The helical face of this prophage protein from Serratia poses a mixed chemical problem. A binder has to cover a patch of small and nonpolar side chains while finding polar partners for the acids and amides around it.

Target sequence: MKPMQLIDAQCRIEQAQQILNLWLESCNDDTDQVERTMVCAMITLLDGVPESIRAFNNGTKKTYWGPCTDDN

Starting antibody Fv: VH: QVQLVQSGAEVKKPGASVKVSCKASGYTFTDSYINWMRQAPGQGLEWMGWISAYYGSTTYADKFQGRVTFTLDTSISTAYMELSRLRSDDTAVYYCARSDDVLGVPFPALDIWGQGTLVTVSS VL: DVVMTQSPLSLPVTLGQPASISCRSSQSPYSSNPISLVHWYLQKPGQSPQLLIYLRKLRASGVPDRFSGSGSGTDFTLKISRVEAEDVGVYYCMQAPQGRITFGQGTKLEIK

This is the structural model for those sequences.
Amino acid sequence: MKPMQLIDAQCRIEQAQQILNLWLESCNDDTDQVERTMVCAMITLLDGVPESIRAFNNGTKKTYWGPCTDDN
Amino acid sequence: QVQLVQSGAEVKKPGASVKVSCKASGYTFTDSYINWMRQAPGQGLEWMGWISAYYGSTTYADKFQGRVTFTLDTSISTAYMELSRLRSDDTAVYYCARSDDVLGVPFPALDIWGQGTLVTVSS
Amino acid sequence: DVVMTQSPLSLPVTLGQPASISCRSSQSPYSSNPISLVHWYLQKPGQSPQLLIYLRKLRASGVPDRFSGSGSGTDFTLKISRVEAEDVGVYYCMQAPQGRITFGQGTKLEIK
């Protein structure tokens, strides 16, 4: 099994963050506390990860392609 | 009644050190990070760093690296901030504030704040 | 280093009128995160800061619904639909990129 390329991993995390943004947009004062906590937890865990991957890629000469082409 | 209660005001001379305590009650202390901020008279808020109440790991803002130390006494649910080699421009109100520990990651929102501790540094 | 820039720095408002406070982040162009992690605090005169809004739009416990937060990218807004006397104080926006907290300079809201 071949490992996922780093740019693809970055894109998948960015896509998950887009889903979390939609989830956050659906939240309001009436949203259950457990749901709010789960959204907050996932946003917190993923925060900064795509930026760190991108910074690493910019510090190397070897990239396979540019940024995400779809929802990125 | 979740609260953070800080130690009382202090007056120090330049070159001394100060140690401010922050005692938590009403929640599980080790489920949190304790952040430290200060506010000079008439000025805005300035972040100094945080400590994990679970792991004891610390992050210090660059400005304070080398002068500030955060410690814990988990047996009494208390965090400490010690600032050394005090200068007159360290005169400020010092705050502790809580953020949630989210699976080892500090949630950045500061939902509970201590009452503040005035530290006056004068020659 | 991220800088949070608030506007205006001083905001006199008539009771019952709306108020709006802007906050802009200088985050790196590599910060393409669509999720805004801005948080808002109110420091009433003589008091500690208190959390108003977290994660851009979620109200902290006990915060009235006349407070709302919005924004995307690097631009964020706190709105008060009708200012009351108890809303007087200094408002701070805050982000924590890579766990390092940065506050805006503060916006002093006063009743004129």

Binder residues carry H: or L: for the heavy or light chain, target residues have no prefix, and numbering is sequential along each chain. All structures and shifts in binding were computed, and none was checked by experiment.

## Mutant 1

H:L103I/H:V105S/L:S31N/L:L37V greatly underperformed the starting design in silico. Originally, H:L103 and H:V105 in CDR-H3 lay against L45 and T44, while in CDR-L1, L:L37 met I43 and L:S31 hydrogen-bonded to E51. The mutant could not be placed reliably, so reduced nonpolar coverage was only a possible cause.

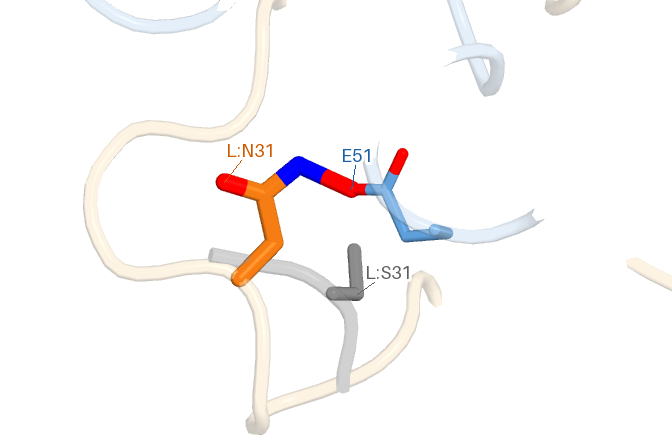
L:S31N beside E51, with the old side chain gray, the new one orange and the target blue. Only one of the repeated predictions is pictured each time, with dashes for its possible hydrogen bonds; a bond that most other predictions lack is treated as absent in the text.

## Mutant 2

L:S31T/L:S32T left predicted affinity about unchanged, and the starting design remained the running best. Both serines had hydrogen-bonded to E51, L:S32 through its backbone. The threonines lost these bonds, with L:T32 just grazing E14, which suggested that the bonds contributed little.

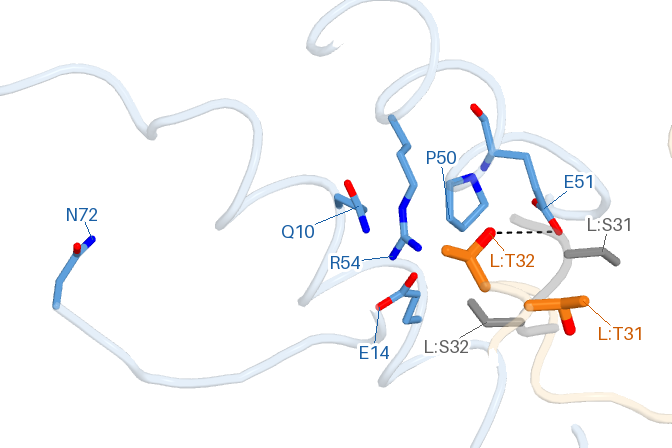
L:S31T/L:S32T with E14, P50, E51 and R54.

## Mutant 3

H:F107D/H:P108A/L:Y30S/L:Y54K was computed to be strongly unfavorable. H:F107 had covered C40 and T44, H:P108 had skimmed T44, framework residue L:Y54 had met C40, and L:Y30 had rested on R54. No dependable complex emerged, but replacing rings with charges around C40 plausibly carried a desolvation cost.

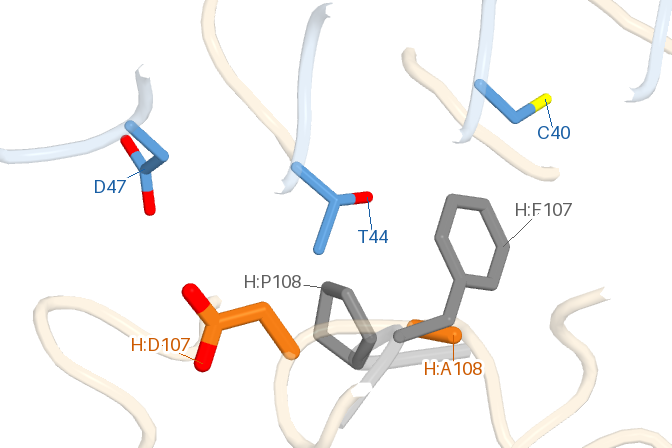
H:F107D/H:P108A laid onto the earlier pose, with C40, T44 and D47.

## Mutant 4

H:V102F/H:F107L/H:A109F/L:S36Q outperformed the starting design in silico and became the running best. Where valine had met A41 and T44, H:F102 reached T37, M38 and A41. H:L107 sat on C40 and A41, H:F109 brushed C40, and L:Q36 had no lasting contact. Elsewhere, L:Y54 gained a hydrogen bond to R36. Broader nonpolar coverage of the helix may have helped, though no single change could be credited.

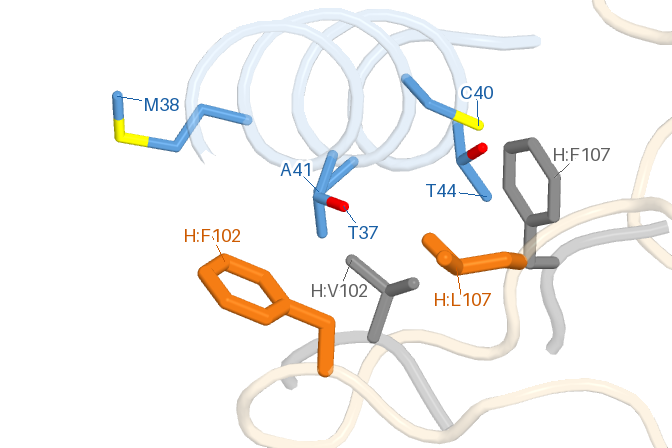
H:V102F/H:F107L with T37, M38, C40, A41 and T44.

## Mutant 5

With H:V105T/L:Y54W/L:L58I/L:R59Y, predicted affinity was far lower than for the running best. H:V105 had contacted A41, T44 and L45, and L:L58 had contacted C27, N28 and R36. The new geometry was uncertain, but the changes removed the tyrosine bonded to R36 and the arginine paired with D29.

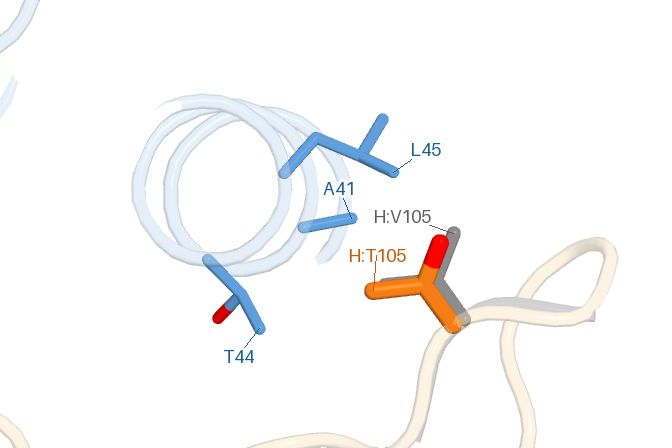
H:V105T with A41, T44 and L45.

## Mutant 6

H:D101L/H:F102V/H:F109R/L:Y30L underperformed in silico. H:V102 kept T37 and A41 but lost M38, consistent with a benefit from the ring's longer reach. H:R109 only skimmed Q33 and T37, and neither new leucine engaged the target. The hydrogen bonds from L:Y54 to R36 and from the L:Q98 backbone to D47 also disappeared.

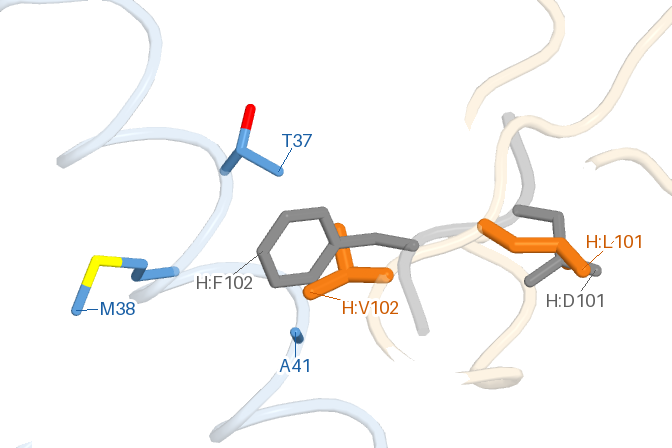
H:D101L/H:F102V with T37, M38 and A41.

## Mutant 7

L:S32I/L:I35S/L:Y54H/L:Q98H was computed to be unfavorable. L:I32 exchanged the serine's contacts with P50 and E51 for Q18, while L:S35 gave up L20, N21 and I43. The histidines preserved the hydrogen bonds to R36 and D47, making the rearranged CDR-L1 contacts the likelier cause.

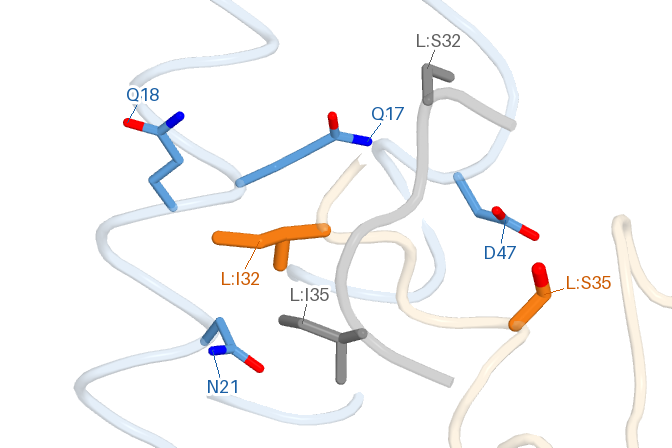
L:S32I/L:I35S with Q17, Q18, N21 and D47, the old binder laid onto the new pose.

## Mutant 8

H:F109M/L:Y30F/L:K57A/L:Q98N lowered predicted affinity. In CDR-L2, L:K57 had formed a salt bridge with E25 and hydrogen bonds to the backbone of L24, E25 and C27. Lysine suits the exposed carbonyls at a helix end, and alanine's loss of these contacts probably mattered. H:M109 met C40 and L:N98 kept the backbone bond to D47, while L:F30 had no stable partner.

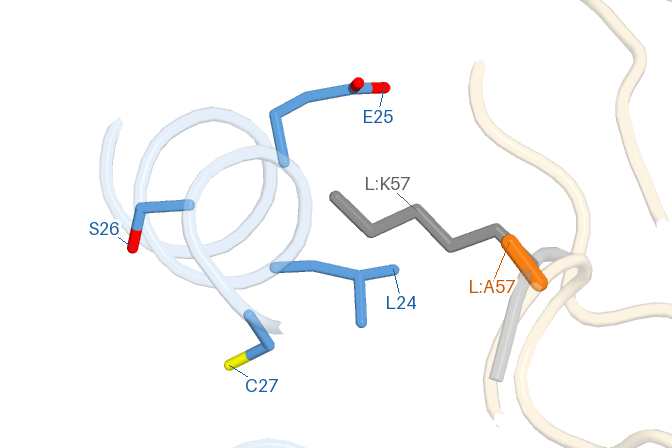
L:K57A with L24, E25, S26 and C27.

## Mutant 9

H:D100E/H:P108S/L:Y30V/L:R56M was computed to be favorable and replaced mutant 4 as the running best. The contacts did not readily explain why. L:M56 lost arginine's bonds to N21 and E25, H:S108 loosened against C40, L:V30 stayed peripheral, and H:E100 remained unengaged. Meanwhile, L:N33 switched its hydrogen bonding from D47 to Q17 and the E14 backbone.

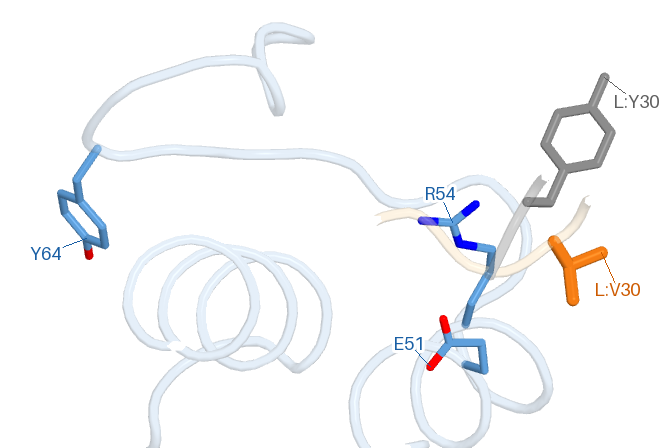
L:Y30V with E51, R54 and Y64.

## Mutant 10

H:L107Y/L:S31K/L:S32K/L:L58R underperformed the running best by a wide margin in silico. H:L107 had fitted against T37, C40 and A41, and L:L58 against C27, N28 and R36, while the serines had bonded to E51 and E14. Tyrosine may have crowded the helix and arginine repelled R36, but there was no trustworthy model to check.

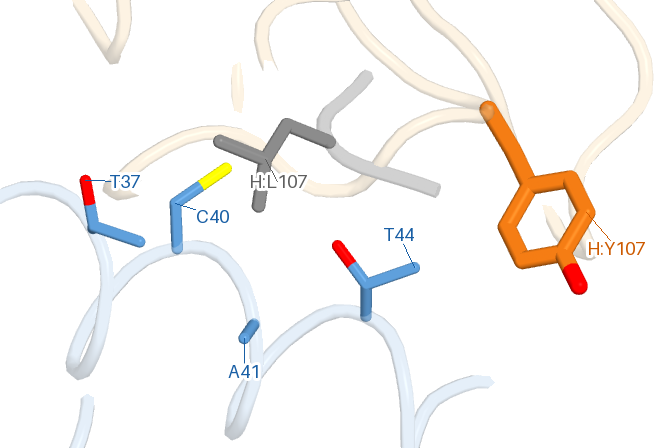
H:L107Y laid onto the earlier pose, with T37, C40, A41 and T44.

## Mutant 11

For H:F102N/H:V105F/H:L107Q/L:M56V, predicted affinity was much lower. The heavy-chain residues had covered the helix from T37 to L45, whereas L:M56 had only grazed L24. The binding mode was unresolved, though amides probably suited this patch poorly and H:F105 may have been too bulky.

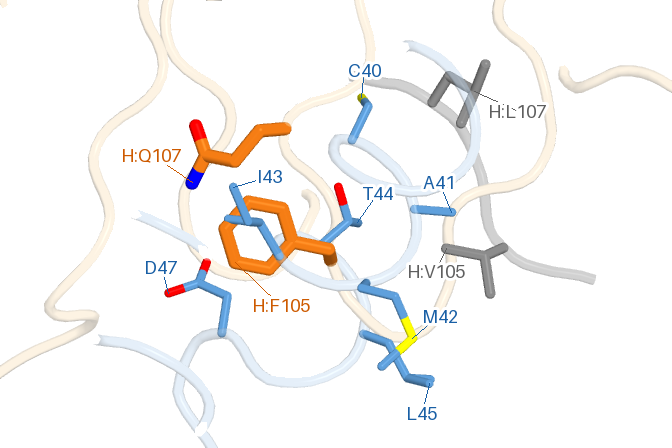
H:V105F/H:L107Q laid onto the earlier pose, with C40, A41, T44 and L45.

## Mutant 12

H:F109G/L:S31N/L:I35N/L:Q36T was computed to be highly unfavorable. Beforehand, H:F109 had met C40, L:S31 had bonded to E51, L:I35 had rested on I43 and D47, and L:Q36 had brushed N21 and L24. Without a reliable structure, the loss could not be assigned to any one change.

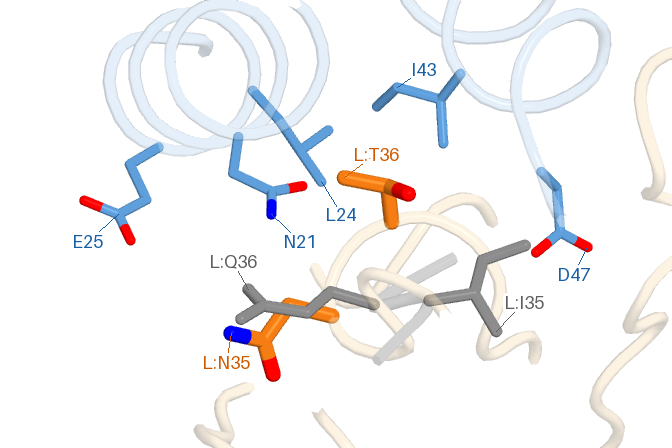
L:I35N/L:Q36T laid onto the earlier pose, with N21, L24, I43 and D47.

## Mutant 13

L:I35Y/L:K57V sharply lowered predicted affinity. Valine's side chain could not replace lysine's hydrogen bonds to the E25 and C27 backbone, echoing mutant 8. A larger residue near I43 and D47 might also have interfered, and the modelled placement was too uncertain to separate these explanations.

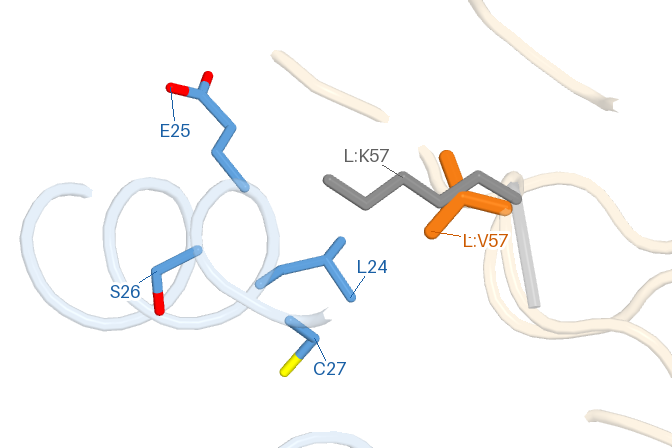
L:K57V laid onto the earlier pose, with L24, E25, S26 and C27.

## Mutant 14

L:S32A/L:Q36Y underperformed in silico. Alanine lost the hydrogen bonds to E14 and E51, and tyrosine found no consistent partner. Contacts also lapsed between H:F102 and A41, and between L:I35 and both I43 and D47. Since mutant 2 had tolerated losing the E51 bonds, this wider loosening may have mattered more.

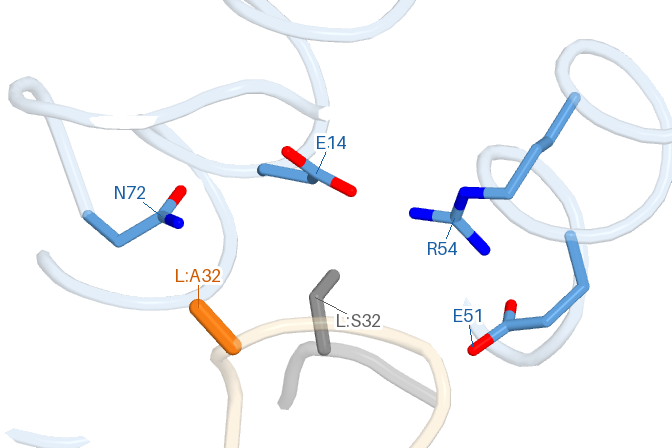
L:S32A with E14, E51 and R54.

## Mutant 15

H:F109A/L:I35N was computed to be roughly neutral and was not carried forward. Alanine gave up C40, while asparagine left I43 but added a hydrogen bond to D47. Either the effects offset each other or both were small, so neither original side chain appeared indispensable.

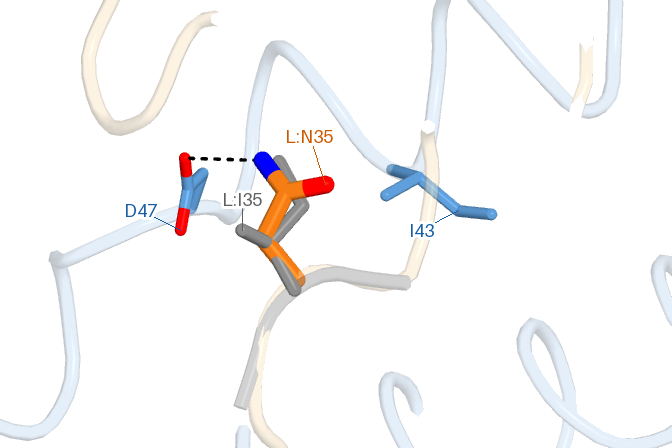
L:I35N with I43 and D47.

## Mutant 16

With L:M56R/L:P97S, predicted affinity was higher than for mutant 9, and both changes were kept. The restored arginine regained its salt bridge with E25, while L:S97 in CDR-L3, like proline, only skimmed D47. L:N33 and L:Q36 gained hydrogen bonds to N21, although L:N33 lost those to E14 and Q17. Charge pairing was a plausible contributor, but it was not tested alone.

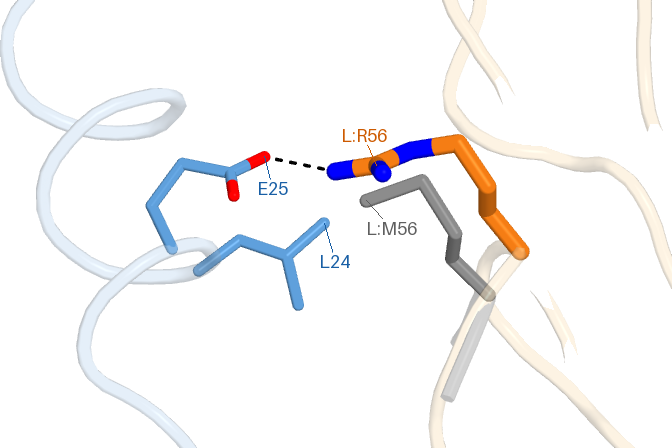
L:M56R with L24 and E25.

## The resulting design and the site's preferences

Mutant 16 was the overall best and far outperformed the starting design in silico, with moderate confidence in its modelled interface. Its net changes were H:D100E/H:V102F/H:F107L/H:P108S/H:A109F/L:Y30V/L:S36Q/L:P97S.

Final sequence: VH: QVQLVQSGAEVKKPGASVKVSCKASGYTFTDSYINWMRQAPGQGLEWMGWISAYYGSTTYADKFQGRVTFTLDTSISTAYMELSRLRSDDTAVYYCARSEDFLGVPLSFLDIWGQGTLVTVSS VL: DVVMTQSPLSLPVTLGQPASISCRSSQSPVSSNPIQLVHWYLQKPGQSPQLLIYLRKLRASGVPDRFSGSGSGTDFTLKISRVEAEDVGVYYCMQASQGRITFGQGTKLEIK

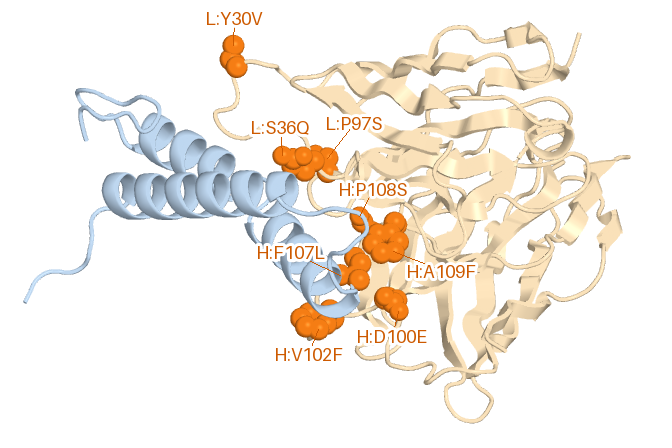
The final complex, with the target pale blue, the binder pale orange and side chains that differ from the start as orange spheres.

Because changes always came in groups, preferences at single positions remained inferences. The predictions favored a nonpolar CDR-H3 over the helix from T37 to T44: an aromatic H:F102 reaching M38, with the compact aliphatic H:V105 and H:L107 alongside. In the light chain, L:L37 covered I43, and L:L55 and L:L58 covered L24.

Around this patch, the predictions favored positive and hydrogen-bonding side chains. L:K57 capped the helix end at L24 to C27, L:R56 and L:R59 paired with E25 and D29, L:Y54 bonded to Q33 and R36, and the amides L:N33 and L:Q36 met N21. The bonds to E51 seemed more expendable.

The predictions disfavored combinations that removed L:K57, shrank H:F102, or put polar or charged groups in place of H:V105 or H:L107. Extra positive charge was no general remedy, despite the site's many acids, and appeared useful where it had a specific partner.